# Mutating a nanobody against a DUF2283 protein

The target was a bacterial DUF2283 domain-containing protein: MRVRYDPEADALYIRFREGVIEETDEVSSGVMLDLDVDGNPVGLEILNASQKLGMPPLTVELEIPEIRKQQAL

The starting nanobody, numbered sequentially rather than by an antibody scheme, was: QWQLVESGGGLVQAGGSLRLSCTASGFTVSLVNTGWYRQTAGNEREWVAFIRPPGKKFYADSVKGRFTISRDNAKNTVYLQMNSLKPEDTAVYYCAAYDLEELKPRHWGQGTPVTVSS

A model of the two together, with the target as the first chain:
Amino acid sequence: MRVRYDPEADALYIRFREGVIEETDEVSSGVMLDLDVDGNPVGLEILNASQKLGMPPLTVELEIPEIRKQQAL
Amino acid sequence: QWQLVESGGGLVQAGGSLRLSCTASGFTVSLVNTGWYRQTAGNEREWVAFIRPPGKKFYADSVKGRFTISRDNAKNTVYLQMNSLKPEDTAVYYCAAYDLEELKPRHWGQGTPVTVSS
């Protein structure tokens, strides 16, 4: 899963997985859900993201059960 | 490599019309997300409209029914037809292009100013 914020466009993109985008649904104004041929999500685009999400600061946390321990490398 | 050149901006009276053009080089407009943003002084850029492969069009609520995005693949050009213009449409209009498969910054044109007088 990859997250990209474009500050010049104020756009947030979340790519859930690799896949070909077959269709895009605008689920609300400026919120686009990208779907594959089977209707499964590929990505999510949020336009005017700072207004919609209350930025800044943007903080992203990932909680992964059973493997969320930090490792020094 | 990717280049975008806007044209068609100018001064127009409220209720008037303008057509903006964005000619691309270094890529094919029909294969990527291409569209328009606008910016007023002291504010962030605001999305206006874009066209996404294979041809689906999206509009900001503030311009729905007044603006139409289109593209001419033979000329590698994207258009924004702006009708029923209002003073609040006054901005610098930017063409932008990006591929959603790539996590790279959008490519921007230099902008074309639009002024709508009351």
């Amino acid at each position: 899963m990859r997250v990209r914020y474009d500050p010049e466009a104020d756009a947030l993109y979340i790519r859930f997985r690799e896949g070909v985008i077959e269709e895009t649904d605008e689920v609300s104004s400026g919120v686009m859900l990208d779907l594959d041929v089977d209707g499964n999500p590929v990505g999510l685009e949020i336009l005017n993201a700072s207004q919609k999400l209350g930025m800044p600061p943007l903080t992203v946390e990932l909680e992964i059960p059973e493997i969320r321990k930090q490792q020094a490398l | 490599q990717w280049q975008l050149v806007e044209s068609g901006g100018g001064l127009v009276q409220a209720g008037g019309s303008l057509r903006l053009s964005c000619t691309a080089s270094g890529f094919t407009v029909s294969l990527v997300n291409t569209g328009w943003y606008r910016q007023t002084a002291g504010n962030e850029r605001e999305w206006v409209a874009f066209i996404r492969p294979p041809g689906k069009k999206f509009y900001a609520d503030s311009v729905k029914g007044r603006f139409t995005i289109s593209r001419d693949n033979a000329k590698n050009t994207v258009y924004l037809q702006m009708n029923s213009l209002k003073p609040e449409d006054t901005a610098v209009y930017y063409c932008a292009a990006y591929d959603l498969e790539e996590l790279k910054p959008r490519h921007w044109g230099q902008g074309t100013p639009v002024t709508v007088s009351s």

All structures and changes in binding described here were predicted by a model, not measured.

1. The first variant was P54R+R106F. In the nanobody, P54 of CDR2 had no stable partner, while R106 of CDR3 formed salt bridges with target D6 and E45. Computed binding went up, making this the baseline. R54 paired with target E22, and F106 lay against target D6, A9 and A11, its backbone hydrogen-bonded to D6. The new charge pair, the ring covering small alanines, or both may have helped.

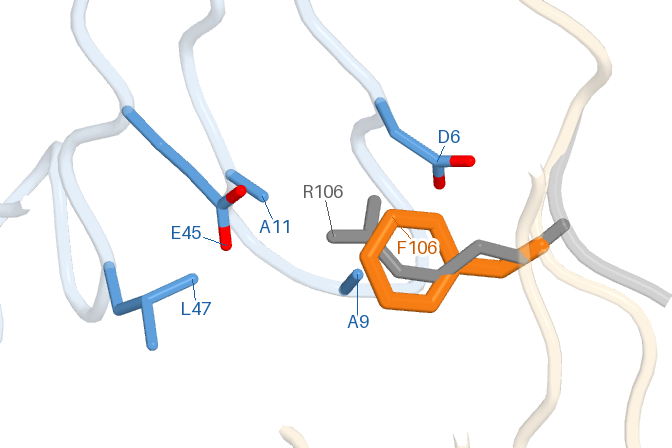
R106F is shown with the old side chain in gray, the new one in orange, and target D6, A9, A11, E45 and L47 in blue. These views use one predicted model apiece and draw its polar contacts as dashes; the text counts only contacts that most of the models share.

2. Next came R52H+Y98R+K104S+P105Q. R52 had bridged target D34 and E45, Y98 had hydrogen-bonded to that same E45, and K104 and P105 had only grazed the target. The calculation favored the set, and all four mutations were carried forward. H52 held target T24 but lost both salt bridges, while R98 formed its own with target E45, possibly compensating.

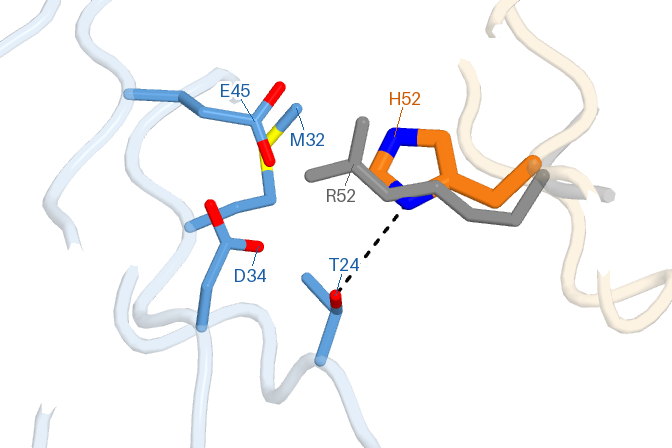
R52H is shown beside target T24, D34 and E45.

3. F50Y+R54S+E101R+L103Y changed residues that touched, respectively, target L47, E22, I21 and the patch of R2, Y13 and R15. It underperformed in silico and was dropped. Y50 and Y103 added hydrogen bonds to target E45 and E18, but S54 lost target E22 and R101 let go of target I21. Those losses may have outweighed the gains.

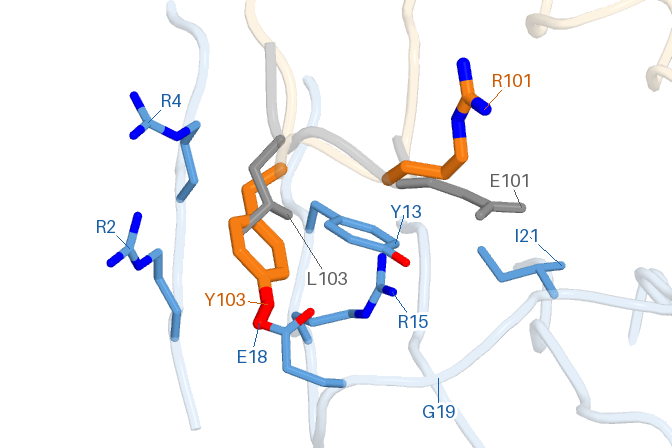
L103Y and E101R appear with target R2, Y13, R15, E18 and I21.

4. E101Y replaced a CDR3 glutamate that rested on target I21 and hydrogen-bonded to its backbone. Computed binding fell sharply, so the baseline stayed. The tyrosine kept both contacts and reached target V20, but the neighboring nanobody L100 lost target Y13 and E45. The bulky ring may have displaced the loop.

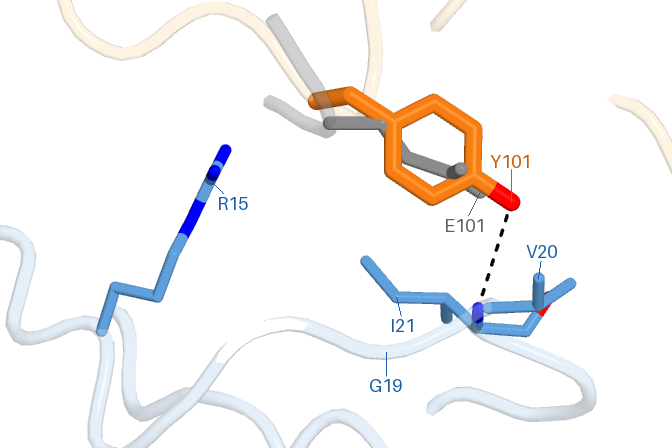
E101Y is drawn with target R15, V20 and I21.

5. In K56R+K57I+R98Y+F106Y, the outgoing K56 had held target T24 and D25, K57 had no regular contact, R98 had paired with target E45, and F106 had covered target D6, A9 and A11. By the model, this variant was less likely to bind, and it was not kept. R56 and Y106 preserved most contacts, whereas Y98 traded a salt bridge for a hydrogen bond. That lost charge pair was a plausible cause, though not an isolated one.

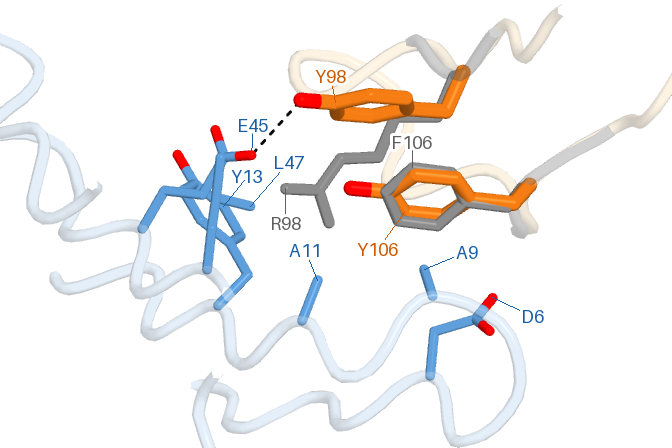
F106Y and R98Y are shown near target D6, A9, A11 and E45.

6. F58L altered a CDR2 ring that lay across target T24, E26 and M32. The calculation strongly disfavored it, and F58 stayed. Leucine reached target E26 and M32 but not T24, which nanobody K56 also released. This stretch of strands seemed to need a broad, flat side chain.

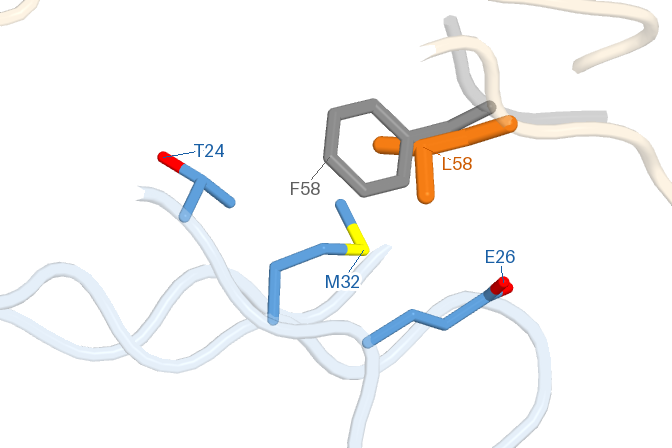
F58L appears against target T24, E26 and M32.

7. H52R returned the starting arginine to a position where histidine touched only target T24. It outperformed the baseline in silico and took its place. R52 kept that contact and regained salt bridges to target D34 and E45, probably because its long, positive side chain could span both acids. This suggested that variant 2 had advanced despite its histidine.

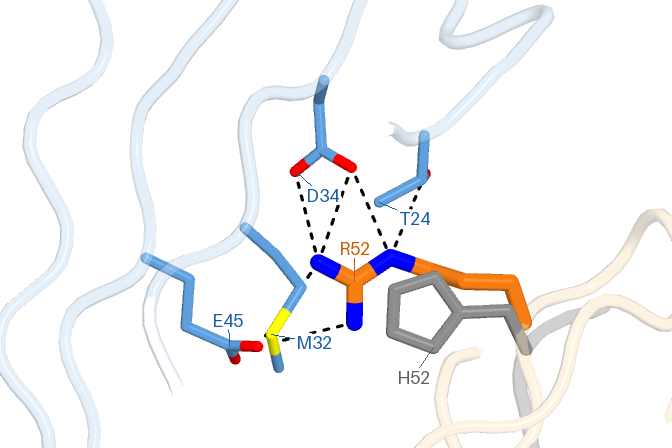
H52R is drawn among target T24, M32, D34 and E45.

8. F50Y+F58V+Y59R+L100I followed. F50 had rested on target E45 and L47, F58 on target T24, E26 and M32, and L100 on target Y13 and I21, while Y59 had only brushed the surface. Computed binding went down steeply, and the set was discarded. Y50, V58 and I100 lost target E45, T24 and I21, respectively, and R59 found no partner. Nanobody hydrogen bonds to target T24 also broke, suggesting a generally looser fit.

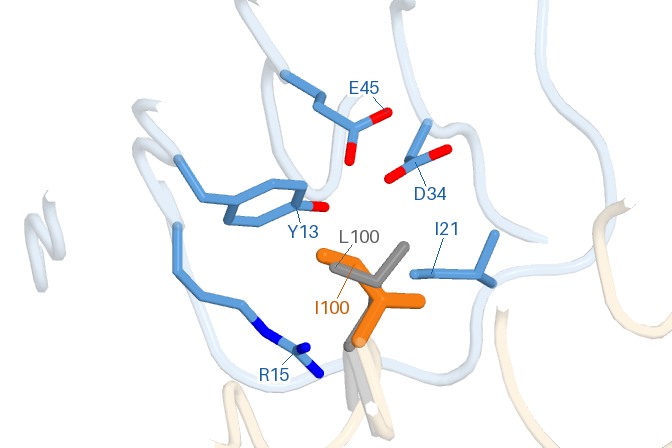
L100I is shown with target Y13, R15 and I21.

9. R52K kept the positive charge of the residue bridging target D34 and E45. The model rated it much less likely to bind, so arginine remained. Lysine paired with target E45 but lost target D34 and the hydrogen bond to target T24. Its single amino group apparently could not replace arginine's forked tip.

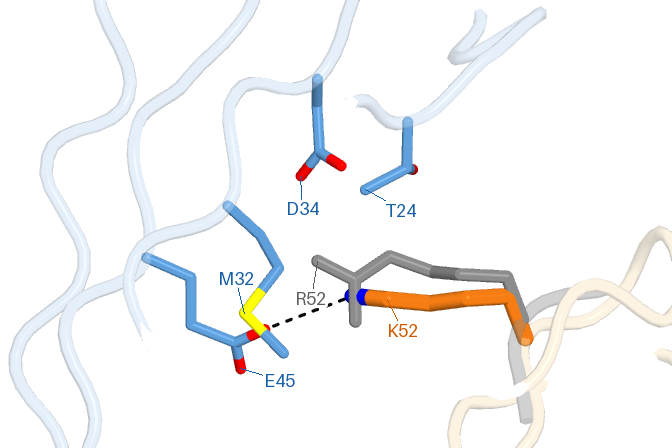
R52K appears beside target T24, D34 and E45.

10. R54D+K56I+F58S+L100G replaced the partners of target E22 and D25, the ring over target M32, and the leucine on target Y13 and I21. It was heavily disfavored by the calculation and set aside. The model could not place this nanobody reliably, so its contacts were unknown. Losing charge pairs and hydrophobic cover together was a likely cause.

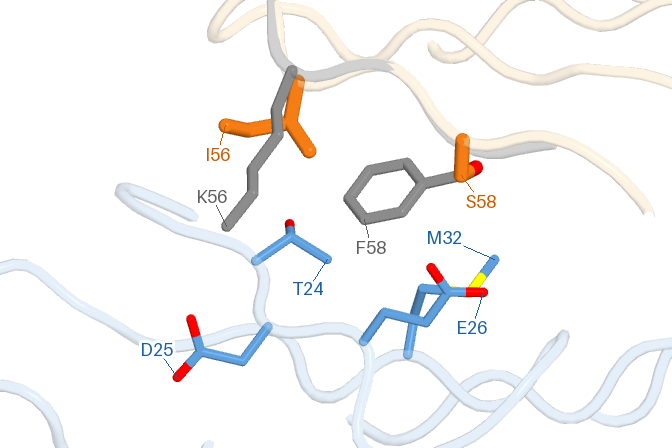
F58S and K56I are shown near target T24, D25, E26 and M32, with the variant overlaid on the baseline's pose.

11. R98Y+S104P changed the CDR3 arginine paired with target E45 and a serine that skimmed target R4. It underperformed by a wide margin in silico, leaving the baseline in place. Both new residues touched target Y13, Y98 hydrogen-bonded to target E45, and the P104 backbone bonded to target R4. However, the salt bridge was gone and nanobody E101 loosened its hold. Lost charge or a stiffened loop could have been responsible.

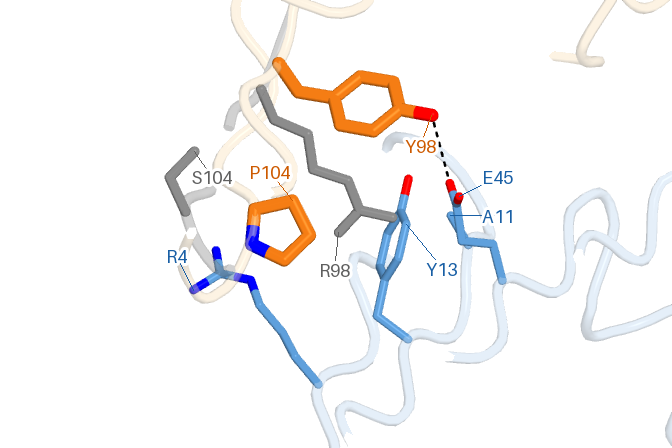
R98Y and S104P are drawn with target R4, Y13 and E45.

12. R54G+K56R+R98Y+Q105E replaced the salt-bridge partners of target E22, D25 and E45, plus a glutamine at the edge of target R4. Computed binding dropped far below the baseline, which was retained. None of the new residues kept those bridges, not even the positive R56, and E105 stayed peripheral. Poorer charge matching with the acidic surface probably contributed.

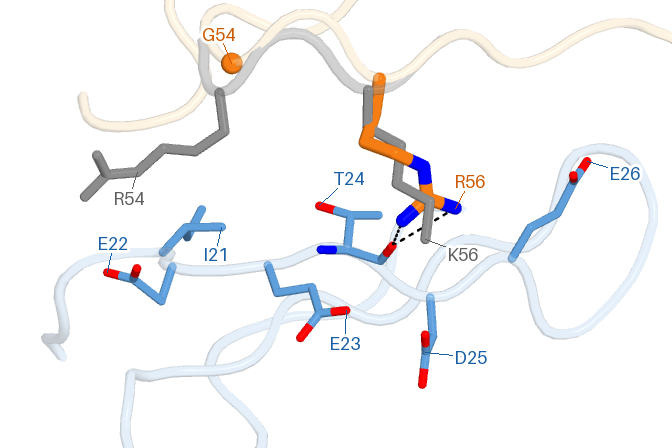
K56R and R54G appear along target E22, T24 and D25.

13. S104Y put a large ring in place of the serine that scarcely reached target R4. The calculation strongly disfavored it, and serine stayed. Y104 settled against target R4, but nanobody L100 lost target Y13 and nanobody E101 lost its backbone bond to target R15. The new contact may have come at the cost of the loop's overall fit.

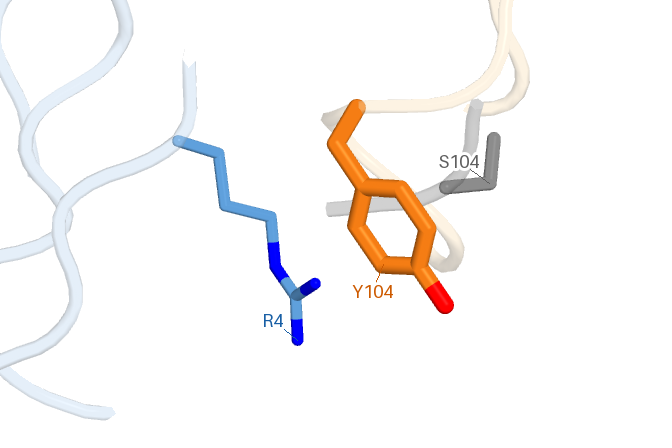
S104Y is shown next to target R4.

14. E101D shortened the residue that contacted target V20 and I21 and bonded through its backbone to target R15. By the model, binding became far less likely, and the mutation was dropped. Aspartate kept only a glancing contact with target R15, and nanobody L100 again lost target Y13. With charge unchanged, side-chain reach seemed to be what mattered.

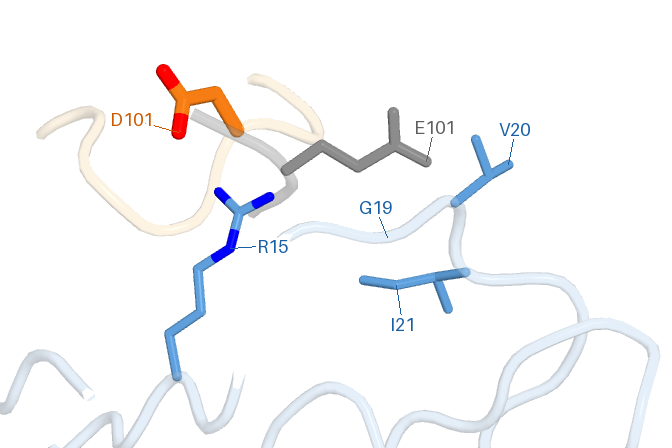
E101D is drawn beside target R15, V20 and I21.

15. F50W+R52Y+L100E+F106N changed the residues on target L47, the D34 and E45 pair, Y13 and I21, and the patch around A9. Computed binding plunged, and none was kept. Y52 touched target T24 without any salt bridge, while the other three made only faint contact. With so much lost, no single mutation could be blamed.

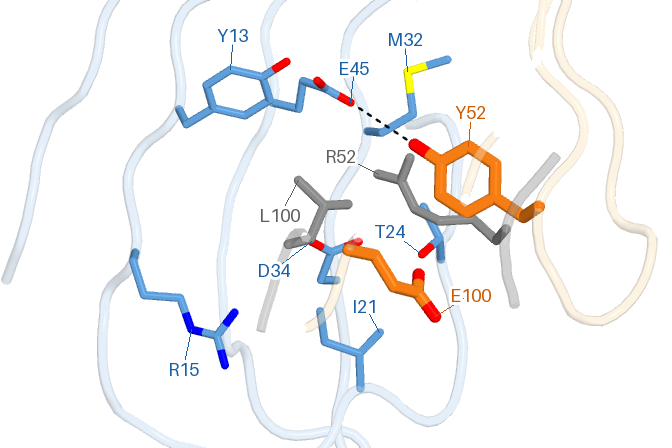
R52Y and L100E appear with target Y13, I21, T24, D34 and E45.

16. F58Q+E101Y swapped the ring on target T24, E26 and M32 and the glutamate beside target R15, V20 and I21. The pair greatly underperformed in silico and was rejected. Q58 retained only target M32, and Y101 lost the backbone bond to target R15. Both probably contributed, given variants 4 and 6.

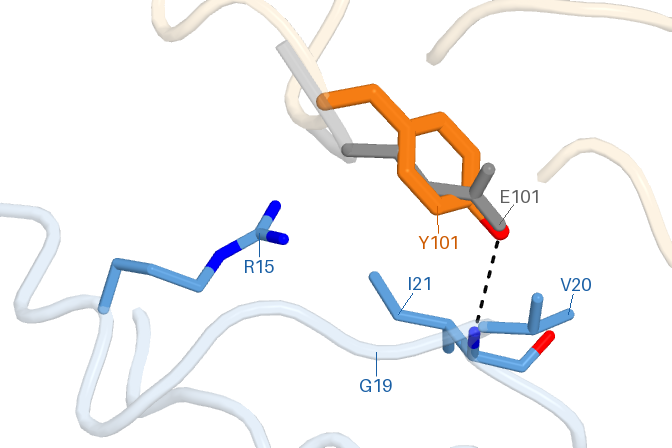
E101Y is shown near target R15, G19, V20 and I21.

17. L100Y enlarged the leucine that sat against target Y13 and I21, its backbone bonded to target R15. The calculation disfavored it strongly, so the baseline held. Tyrosine kept only target I21, suggesting that the site was too tight for the ring.

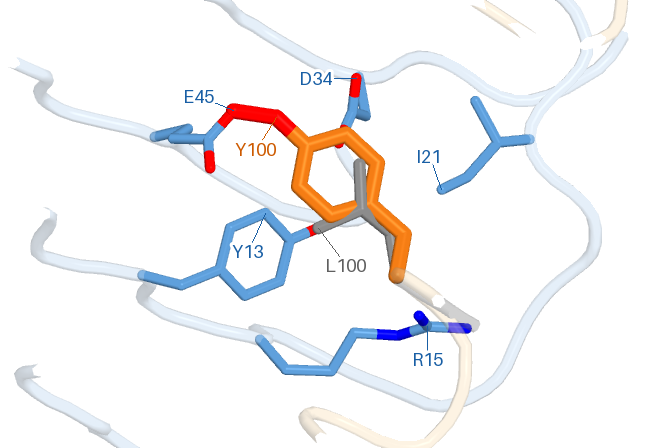
L100Y is drawn among target Y13, R15 and I21.

The best design overall was variant 7, which carried P54R+Y98R+K104S+P105Q+R106F and far outperformed the start in silico: QWQLVESGGGLVQAGGSLRLSCTASGFTVSLVNTGWYRQTAGNEREWVAFIRPRGKKFYADSVKGRFTISRDNAKNTVYLQMNSLKPEDTAVYYCAARDLEELSQFHWGQGTPVTVSS

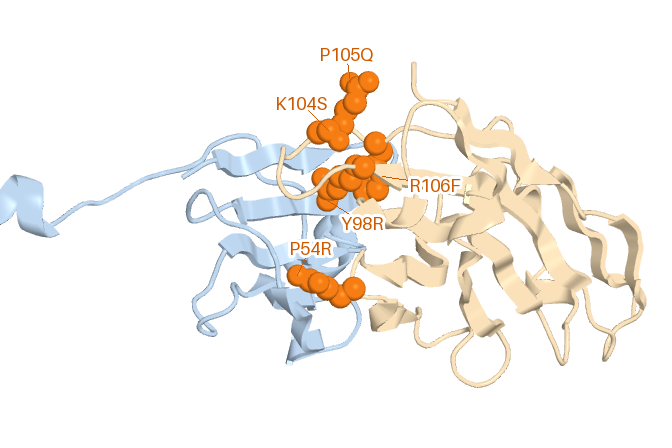
The final complex shows the target in pale blue and the nanobody in pale orange, with side chains that differ from the start as orange spheres.

Against this target, the predictions favored positive side chains facing the acidic strands. The clearest case was nanobody R52, which spanned target D34 and E45 as neither histidine nor lysine did. Nanobody R54, K56 and R98 paired with target E22, D25 and E45, though these positions were only ever changed in combination.

The predictions also favored closely fitted shapes: phenylalanine at 58 over target T24, E26 and M32, leucine at 100 against target Y13 and I21, and glutamate at 101 reaching target V20 and I21. Nanobody F50 on target L47, L103 on target Y13 and F106 on the target's alanines belonged to the best design, but were never tested alone. Framework residues Y37, W47 and W108 added contacts and were not varied.

The predictions argued against stripping the positive charges, shrinking the ring at nanobody position 58, or putting tyrosine at 100, 101 or 104. Even swaps as conservative as R52K and E101D carried a large cost in computed binding.